Scientist: The target is a VOC family protein from Bacteria candidate phyla: MYKSFGIHVKVKNIEKSYTFYKKLGFREIFAYGKKSFLTKLEKKTPKVDEKYNGVTFQLGDTKFEIADGHLAVKPETFKKKILSSKISAMIFVESVEDILKICKKNSIKVSVPIKEYHWGTKELVLKDPDGFVLVFIENI

The starting nanobody, numbered sequentially along its chain, is: QVQLQESGGGLVQPGGSLRLSCAASGTDVSINVMGWYRQAPGKERELVASIYGPSYINYAESVEGRFTISRDNVKNTLYLQMNSLKPEDTAMYYCRDFDRDSWGQGTQVTVSS

In silico complex, binder last:
């Protein structure tokens, strides 16, 4: 039986990706890496020293982690951009208009503007710095 | 519902030891980022120790070498072993589940001669 679900996103530039997700209001709960990276995070966040940098965010019941390396993964995998939208994250929110306001305030590019769909949602699409597709969804 | 119940606090002399427990329900200490905070009178809560997975453990500089965080995944319980206690360790100690952003009610630790 499954206990939980989470996403691990491989990123090229951990600082750039951290800033992107923090601007979107993702709540950081844990981090690891080099002191040069860790000192840039919230002081309250639990931190451990490690070879590669990573930050775990919590979205509802789901862990959303970004990392710039992993012992079981070849380094070049982290440097490649995501060129297709075959995989996307569905992120249910109270208001896609609030997400759009965040994007405007922080100069975050919107990939697909807010659109209402016949199945009863409003949706807003972003791409993270590595091209990972984020679909923000509000039930109407 | 997440419930975190701390126990094991009390009055102890300087140099003594205490073991705090945090029994958790409605959550899973083996998966979540877990930690202990403390709050002395008139001060803000401060992170004392955290544990995530089998090996990611962090300590505040002021307690490193004296305190040990651990857990029992079968009992779903978080522990804080506190050795070589000092008067400045006097505080209310709180268990936290970071994933759920949930806190226990706290257990008082008083270090006094």
């Amino acid at each position: 039986m499954y206990k939980s679900f989470g996403i691990h996103v491989k990123v090229k530039n951990i600082e750039k990706s951290y800033t992107f997700y923090k601007k979107l209001g993702f709540r950081e709960i844990f981090a690891y890496g080099k002191k040069s990276f860790l000192t840039k995070l919230e002081k309250k966040t639990p931190k451990v020293d490690e070879k590669y940098n990573g930050v775990t965010f919590q979205l509802g019941d789901t862990k959303f982690e970004i990392a710039d390396g992993h012992l079981a993964v070849k380094p070049e995998t982290f440097k490649k951009k995501i060129l297709s939208s075959k995989i996307s994250a569905m992120i249910f929110v109270e208001s896609v208009e609030d997400i759009l306001k965040i994007c405007k305030k922080n100069s975050i590019k919107v990939s697909v503007p807010i659109k209402e769909y016949h199945w009863g949602t409003k949706e807003l699409v972003l791409k993270d710095p590595d091209g990972f597709v984020l679909v923000f969804i509000e039930n109407i | 519902q997440v419930q975190l119940q701390e126990s094991g606090g009390g009055l102890v002399q300087p140099g003594g030891s205490l073991r705090l427990s945090c029994a958790a329900s409605g959550t899973d200490v083996s998966i979540n980022v877990m930690g202990w905070y403390r709050q002395a009178p008139g001060k803000e809560r401060e992170l004392v120790a955290s544990i995530y997975g089998p090996s990611y453990i962090n300590y505040a500089e002021s307690v490193e070498g004296r305190f040990t965080i651990s857990r029992d995944n079968v009992k779903n319980t978080l522990y804080l072993q506190m050795n070589s206690l000092k008067p400045e360790d006097t505080a209310m100690y709180y268990c936290r589940d970071f994933d759920r952003d949930s806190w226990g009610q706290g257990t008082q630790v008083t270090v006094s001669s």

Colleague: All structures and binding effects here are model predictions, not experimental findings.

Scientist: Does Y52D make the nanobody a tighter or a looser binder?

Colleague: Much looser, by prediction. The binder's Y52, in CDR2, rests against target F30 and K63, and the mutant has no reliable pose. Aspartate might pair with the lysine, but probably cannot replace a ring lying against phenylalanine.

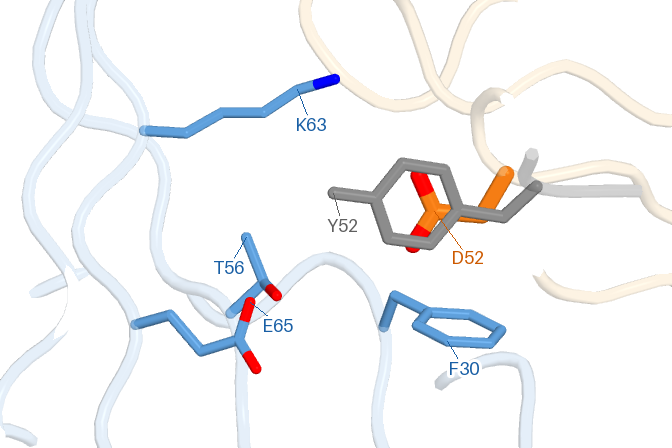
Y52D near target F30 and K63, with the old side chain gray, the new one orange and target residues blue. These views use one predicted model apiece and draw its polar contacts as dashes; the text follows the consensus of the predictions, so the two can differ.

Scientist: Are Y56G and N58M, both in CDR2, likely to reinforce the interaction?

Colleague: No, they likely leave it as is. Glycine gives up tyrosine's packing on target F30, V48 and E50, only grazing the first two, while methionine meets target K47 as asparagine does. Either the ring is dispensable or methionine compensates. The parent sequence stays.

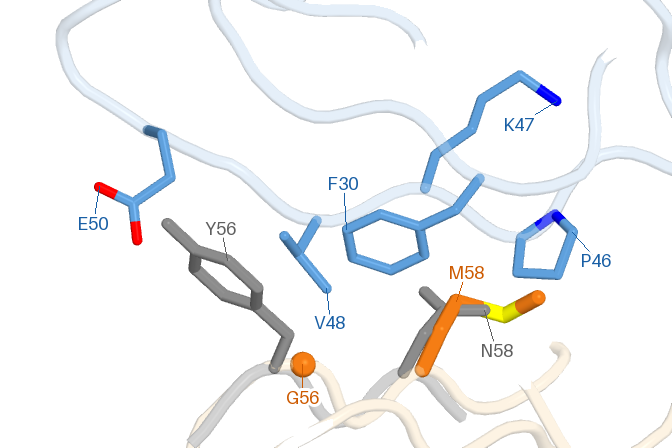
Y56G and N58M near target F30, K47, V48 and E50.

Scientist: Suppose CDR1 carries I31L and V33L. Is the binder poorer?

Colleague: Yes, poorer in the model. The binder's I31 lies against target K3 and hydrogen bonds through its backbone to target K63, while V33 meets target I29 and F30. The mutant cannot be placed reliably. Leucine's shape may fit badly at either position.

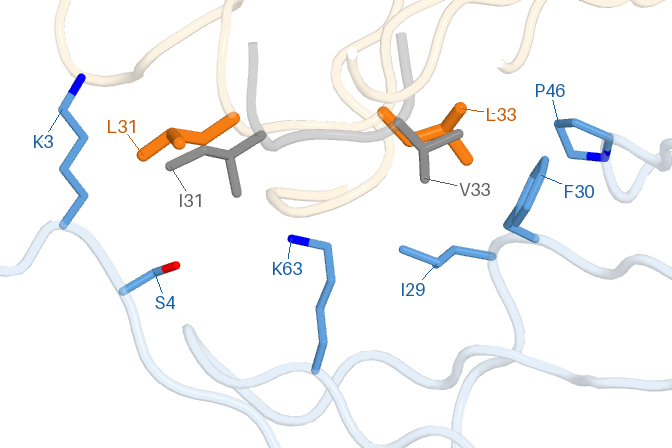
I31L and V33L near target K3, I29, F30 and K63.

Scientist: Is the S50R mutant tighter or looser than the parent sequence?

Colleague: It is predicted to be far looser. This small CDR2 serine sits against target P46, and arginine yields no dependable pose. A long, positive side chain probably lacks room there.

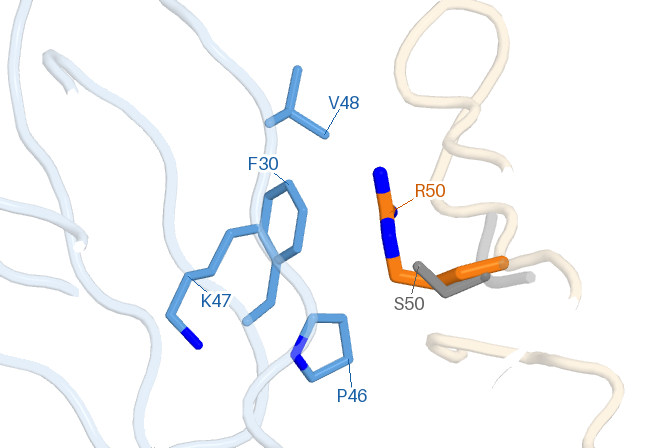
S50R near target F30, P46, K47 and V48.

Scientist: Is N58P likely to strengthen the interaction?

Colleague: Yes, it likely does. Asparagine touches only target K47, whereas proline also reaches target F30 and V48. Its compact nonpolar ring seems to suit that patch, and may steady the backbone. N58P joins the parent sequence.

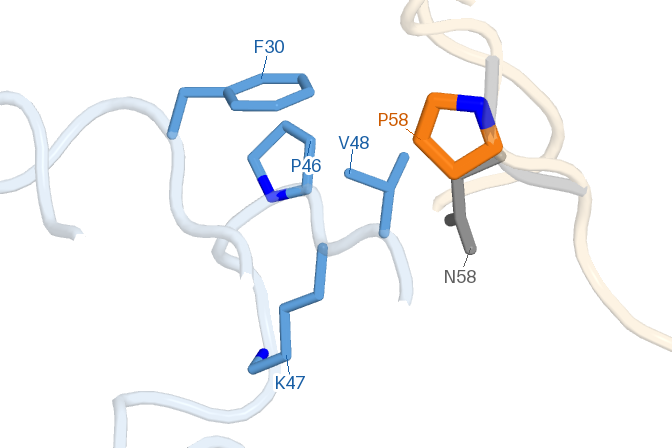
N58P near target F30, K47 and V48.

Scientist: Suppose we add V33T and D99K. Does binding suffer?

Colleague: Yes, heavily, the model says, and no credible pose remains. Threonine brings a hydroxyl to valine's nonpolar contact with target I29 and F30. The binder's D99, in CDR3, has a salt bridge to target K63, packing on Q58 and a backbone hydrogen bond to R27. Lysine could repel those basic residues, but either mutation could be responsible.

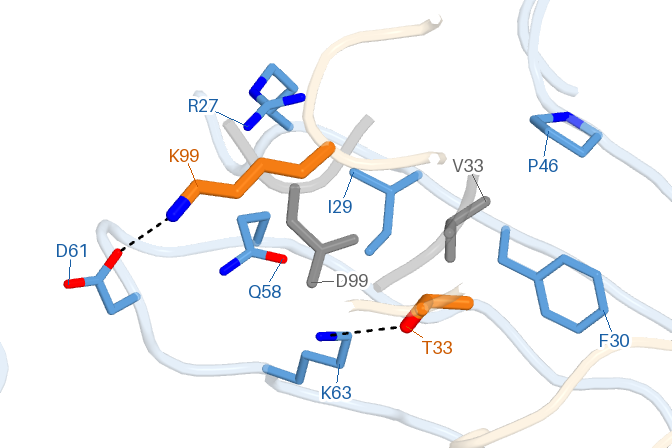
V33T and D99K near target R27, I29, F30, Q58 and K63.

Scientist: Does D99E give tighter or looser binding?

Colleague: Looser, as computed, with no trustworthy pose. Glutamate keeps the charge that pairs with target K63, so charge alone is not enough. The extra carbon may fit poorly beside target Q58.

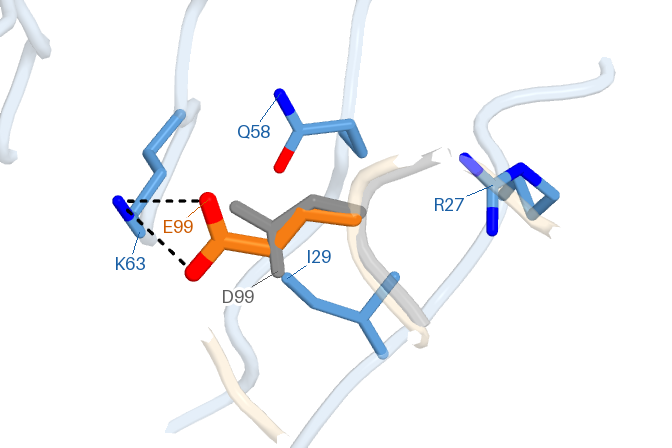
D99E near target R27, Q58 and K63.

Scientist: Should we expect D101N to reinforce the interaction?

Colleague: No, expect little change. At this CDR3 position, both aspartate and asparagine rest on target R27, suggesting that the contact needs no negative charge. The parent sequence keeps D101.

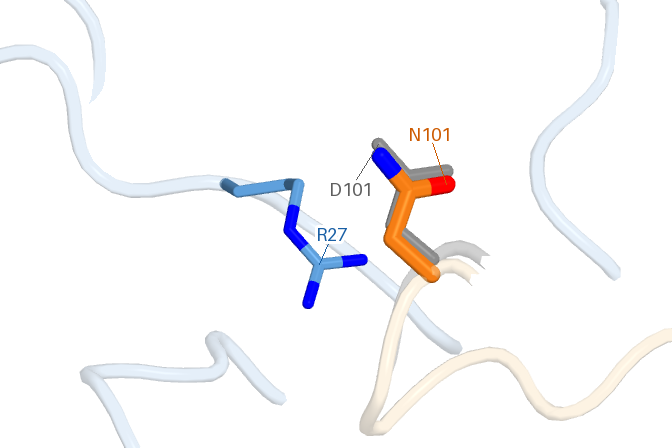
D101N beside target R27.

Scientist: With P58D, would the binder be poorer?

Colleague: Yes, it is predicted to be poorer. Aspartate still touches target K47 but loses proline's contacts with target F30 and V48. Nonpolar packing appears to matter more here than an opposite charge near the lysine.

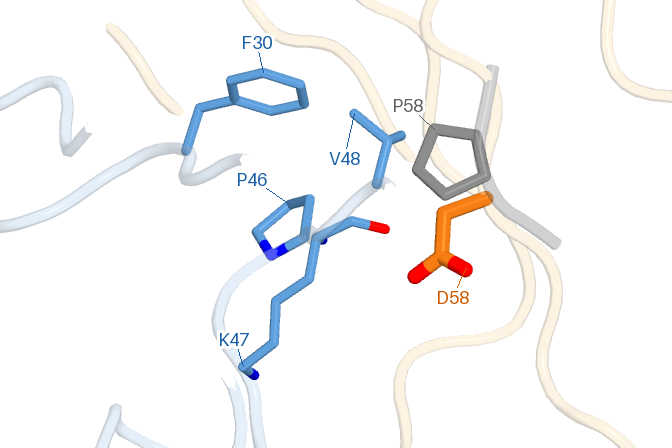
P58D near target F30, K47 and V48.

Scientist: Is the mutant with D99M and D101N tighter or looser?

Colleague: Far looser in the prediction, with no reliable placement. Methionine cannot make the salt bridge to target K63, and asparagine removes an acid beside target R27. Since D101N alone changes little, suspicion falls on D99M or the combination.

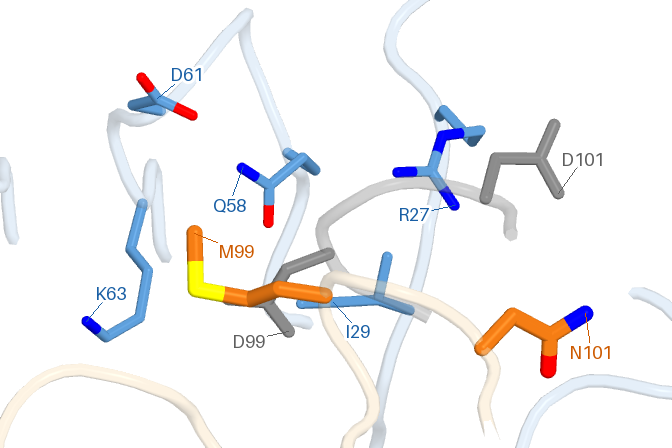
D99M and D101N near target R27, Q58 and K63.

Scientist: Is D99H likely to reinforce binding?

Colleague: No, it likely undermines it, and the pose is uncertain. Histidine puts a bulkier, mostly neutral ring where aspartate meets target Q58 and K63. As with glutamate, size may be the trouble.

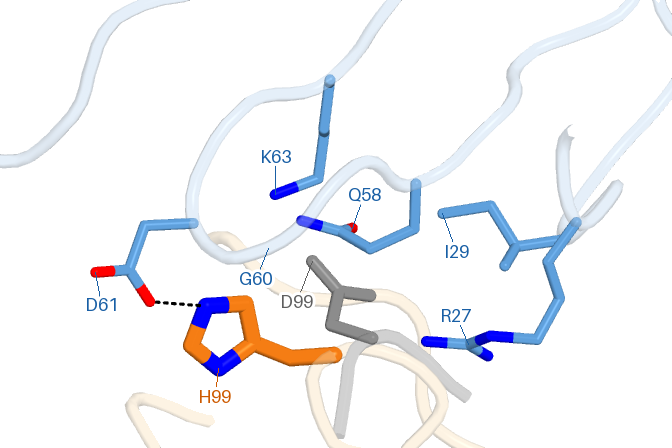
D99H near target R27, Q58 and K63.

Scientist: Suppose V33F and F98V come together. Is that a poorer binder?

Colleague: Yes, much poorer by prediction. The binder's F98, in CDR3, packs against target I29 and P46, and V33 also touches that isoleucine. The mutant has no convincing pose, so moving the ring may crowd one spot, leave a gap at the other, or both.

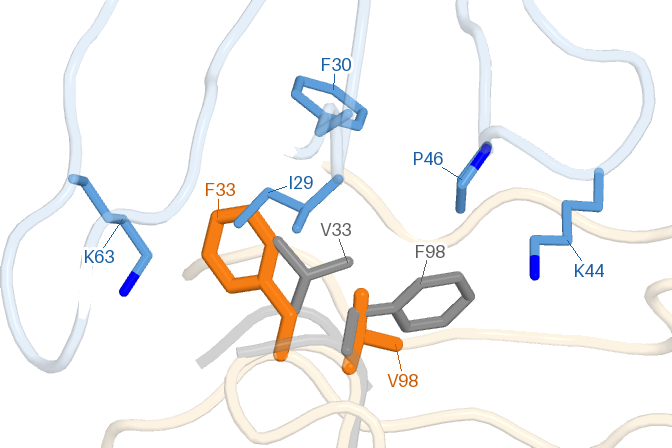
V33F and F98V near target I29, F30 and P46.

Scientist: Is F98L tighter or looser than the parent sequence?

Colleague: Tighter, in the model. Leucine keeps the packing on target I29 and P46 and the backbone hydrogen bond to target R27. Elsewhere, the binder's P58 gains contact with target P46, while its I31 loses the hydrogen bond to target K63. Leucine may let the surfaces settle together better, though the contacts do not establish that. F98L is carried forward.

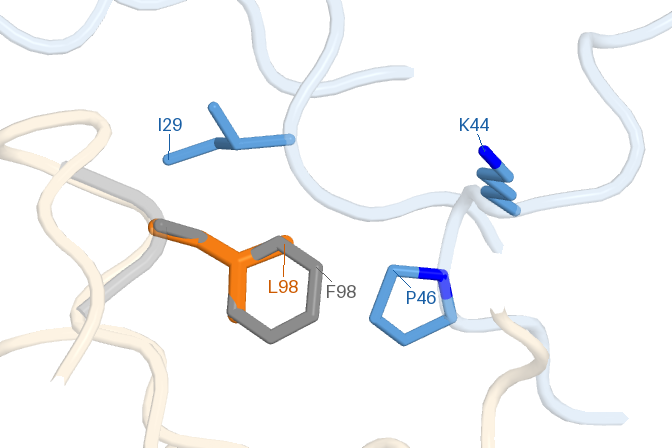
F98L near target I29 and P46.

Scientist: Are L98K and D101N likely to strengthen the interaction?

Colleague: No, they likely weaken it greatly, and no dependable pose emerges. Lysine brings a charge to leucine's nonpolar site on target I29 and P46, as asparagine removes an acid near target R27. Lysine is the likelier cause, given the earlier neutral result for D101N.

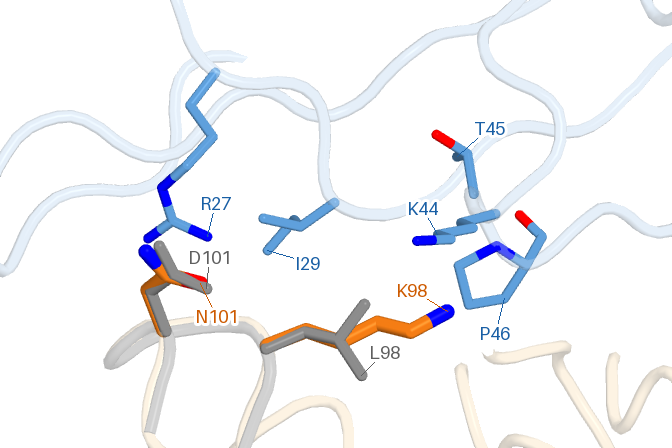
L98K and D101N, laid onto the parent sequence's pose, near target R27, I29 and P46.

Scientist: Suppose we introduce S30D and R96Y. Does the binder become poorer?

Colleague: No, it is predicted to become better. In CDR1, serine only brushes target K3, whereas aspartate forms a salt bridge with it. In CDR3, arginine sits close to the similarly charged target R27, while tyrosine is neutral and just skims target R27 and K44. The binder's I31 also regains its hydrogen bond to target K63. Added attraction and relieved repulsion could both contribute, and the parent sequence takes both mutations.

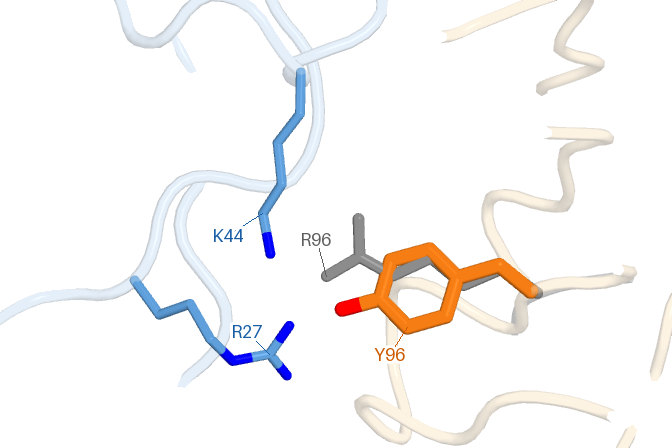
R96Y near target R27 and K44.

Scientist: Does D99S bind more tightly or more loosely?

Colleague: Neither, as its predicted affinity roughly matches that of the parent sequence. Serine keeps the backbone hydrogen bond to target R27 but loses the packing on Q58 and the salt bridge to K63. That bridge seems dispensable in this background, at least with a small side chain. D99 stays.

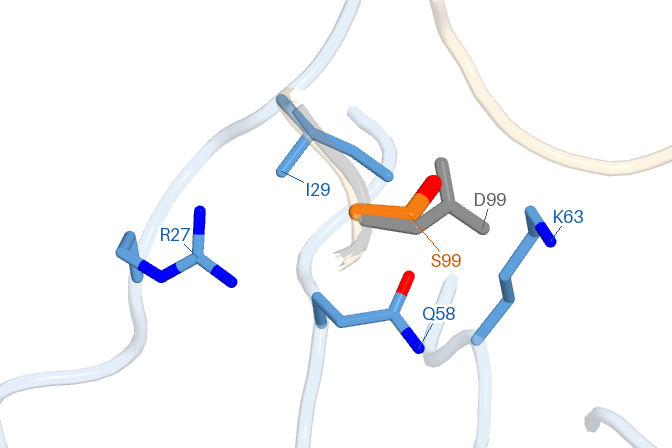
D99S near target R27, Q58 and K63.

Scientist: Is D99M on its own likely to reinforce the interaction?

Colleague: No, it likely undermines it. Methionine keeps the backbone bond to target R27 and lies against target Q58 and K63, without the salt bridge. The binder's R100 gains a salt bridge to target D61, yet the mutant still fares worse. Since serine is tolerated, bulk is a more plausible cause than lost charge.

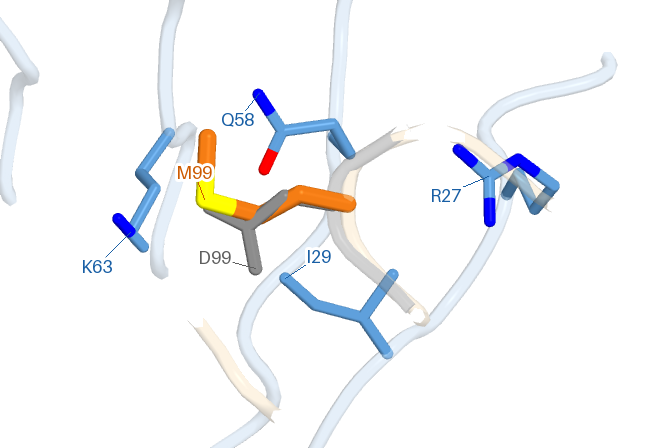
D99M near target R27, Q58 and K63.

Scientist: Which design comes out best overall?

Colleague: The one carrying S30D, N58P, R96Y and F98L. It is predicted to bind far better than the starting nanobody, with moderate confidence in its interface: QVQLQESGGGLVQPGGSLRLSCAASGTDVDINVMGWYRQAPGKERELVASIYGPSYIPYAESVEGRFTISRDNVKNTLYLQMNSLKPEDTAMYYCYDLDRDSWGQGTQVTVSS

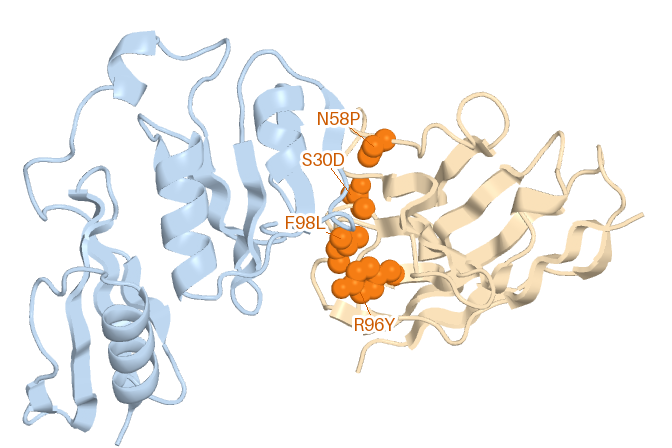
The final complex, with the target pale blue, the binder pale orange and side chains that differ from the start as orange spheres.

Scientist: What does this target want from a binder?

Colleague: The predictions favor close packing on target I29, F30, P46 and V48. On the binder, that means proline at 58, leucine at 98, tyrosine at 52 and a small residue at 50. Binder I31 and V33 seem worth keeping, though they are only changed alongside other mutations, while the need for Y56 is unclear. In the framework, binder L47 rests on target P46, and binder Y37 hydrogen bonds to the backbone of target K44.

Around that core, the target offers positive charges. The models favor binder aspartates at 28 and 30 facing target K3, together with a neutral residue at 96 near target R27. Binder positions 98 and 99 anchor to that arginine through backbone hydrogen bonds. Position 99 does best with a short side chain, aspartate or serine, and 101 accepts aspartate or asparagine. The predictions argue against larger residues at 99, aspartate at 52 or 58, and long positive side chains at 50 and probably 98.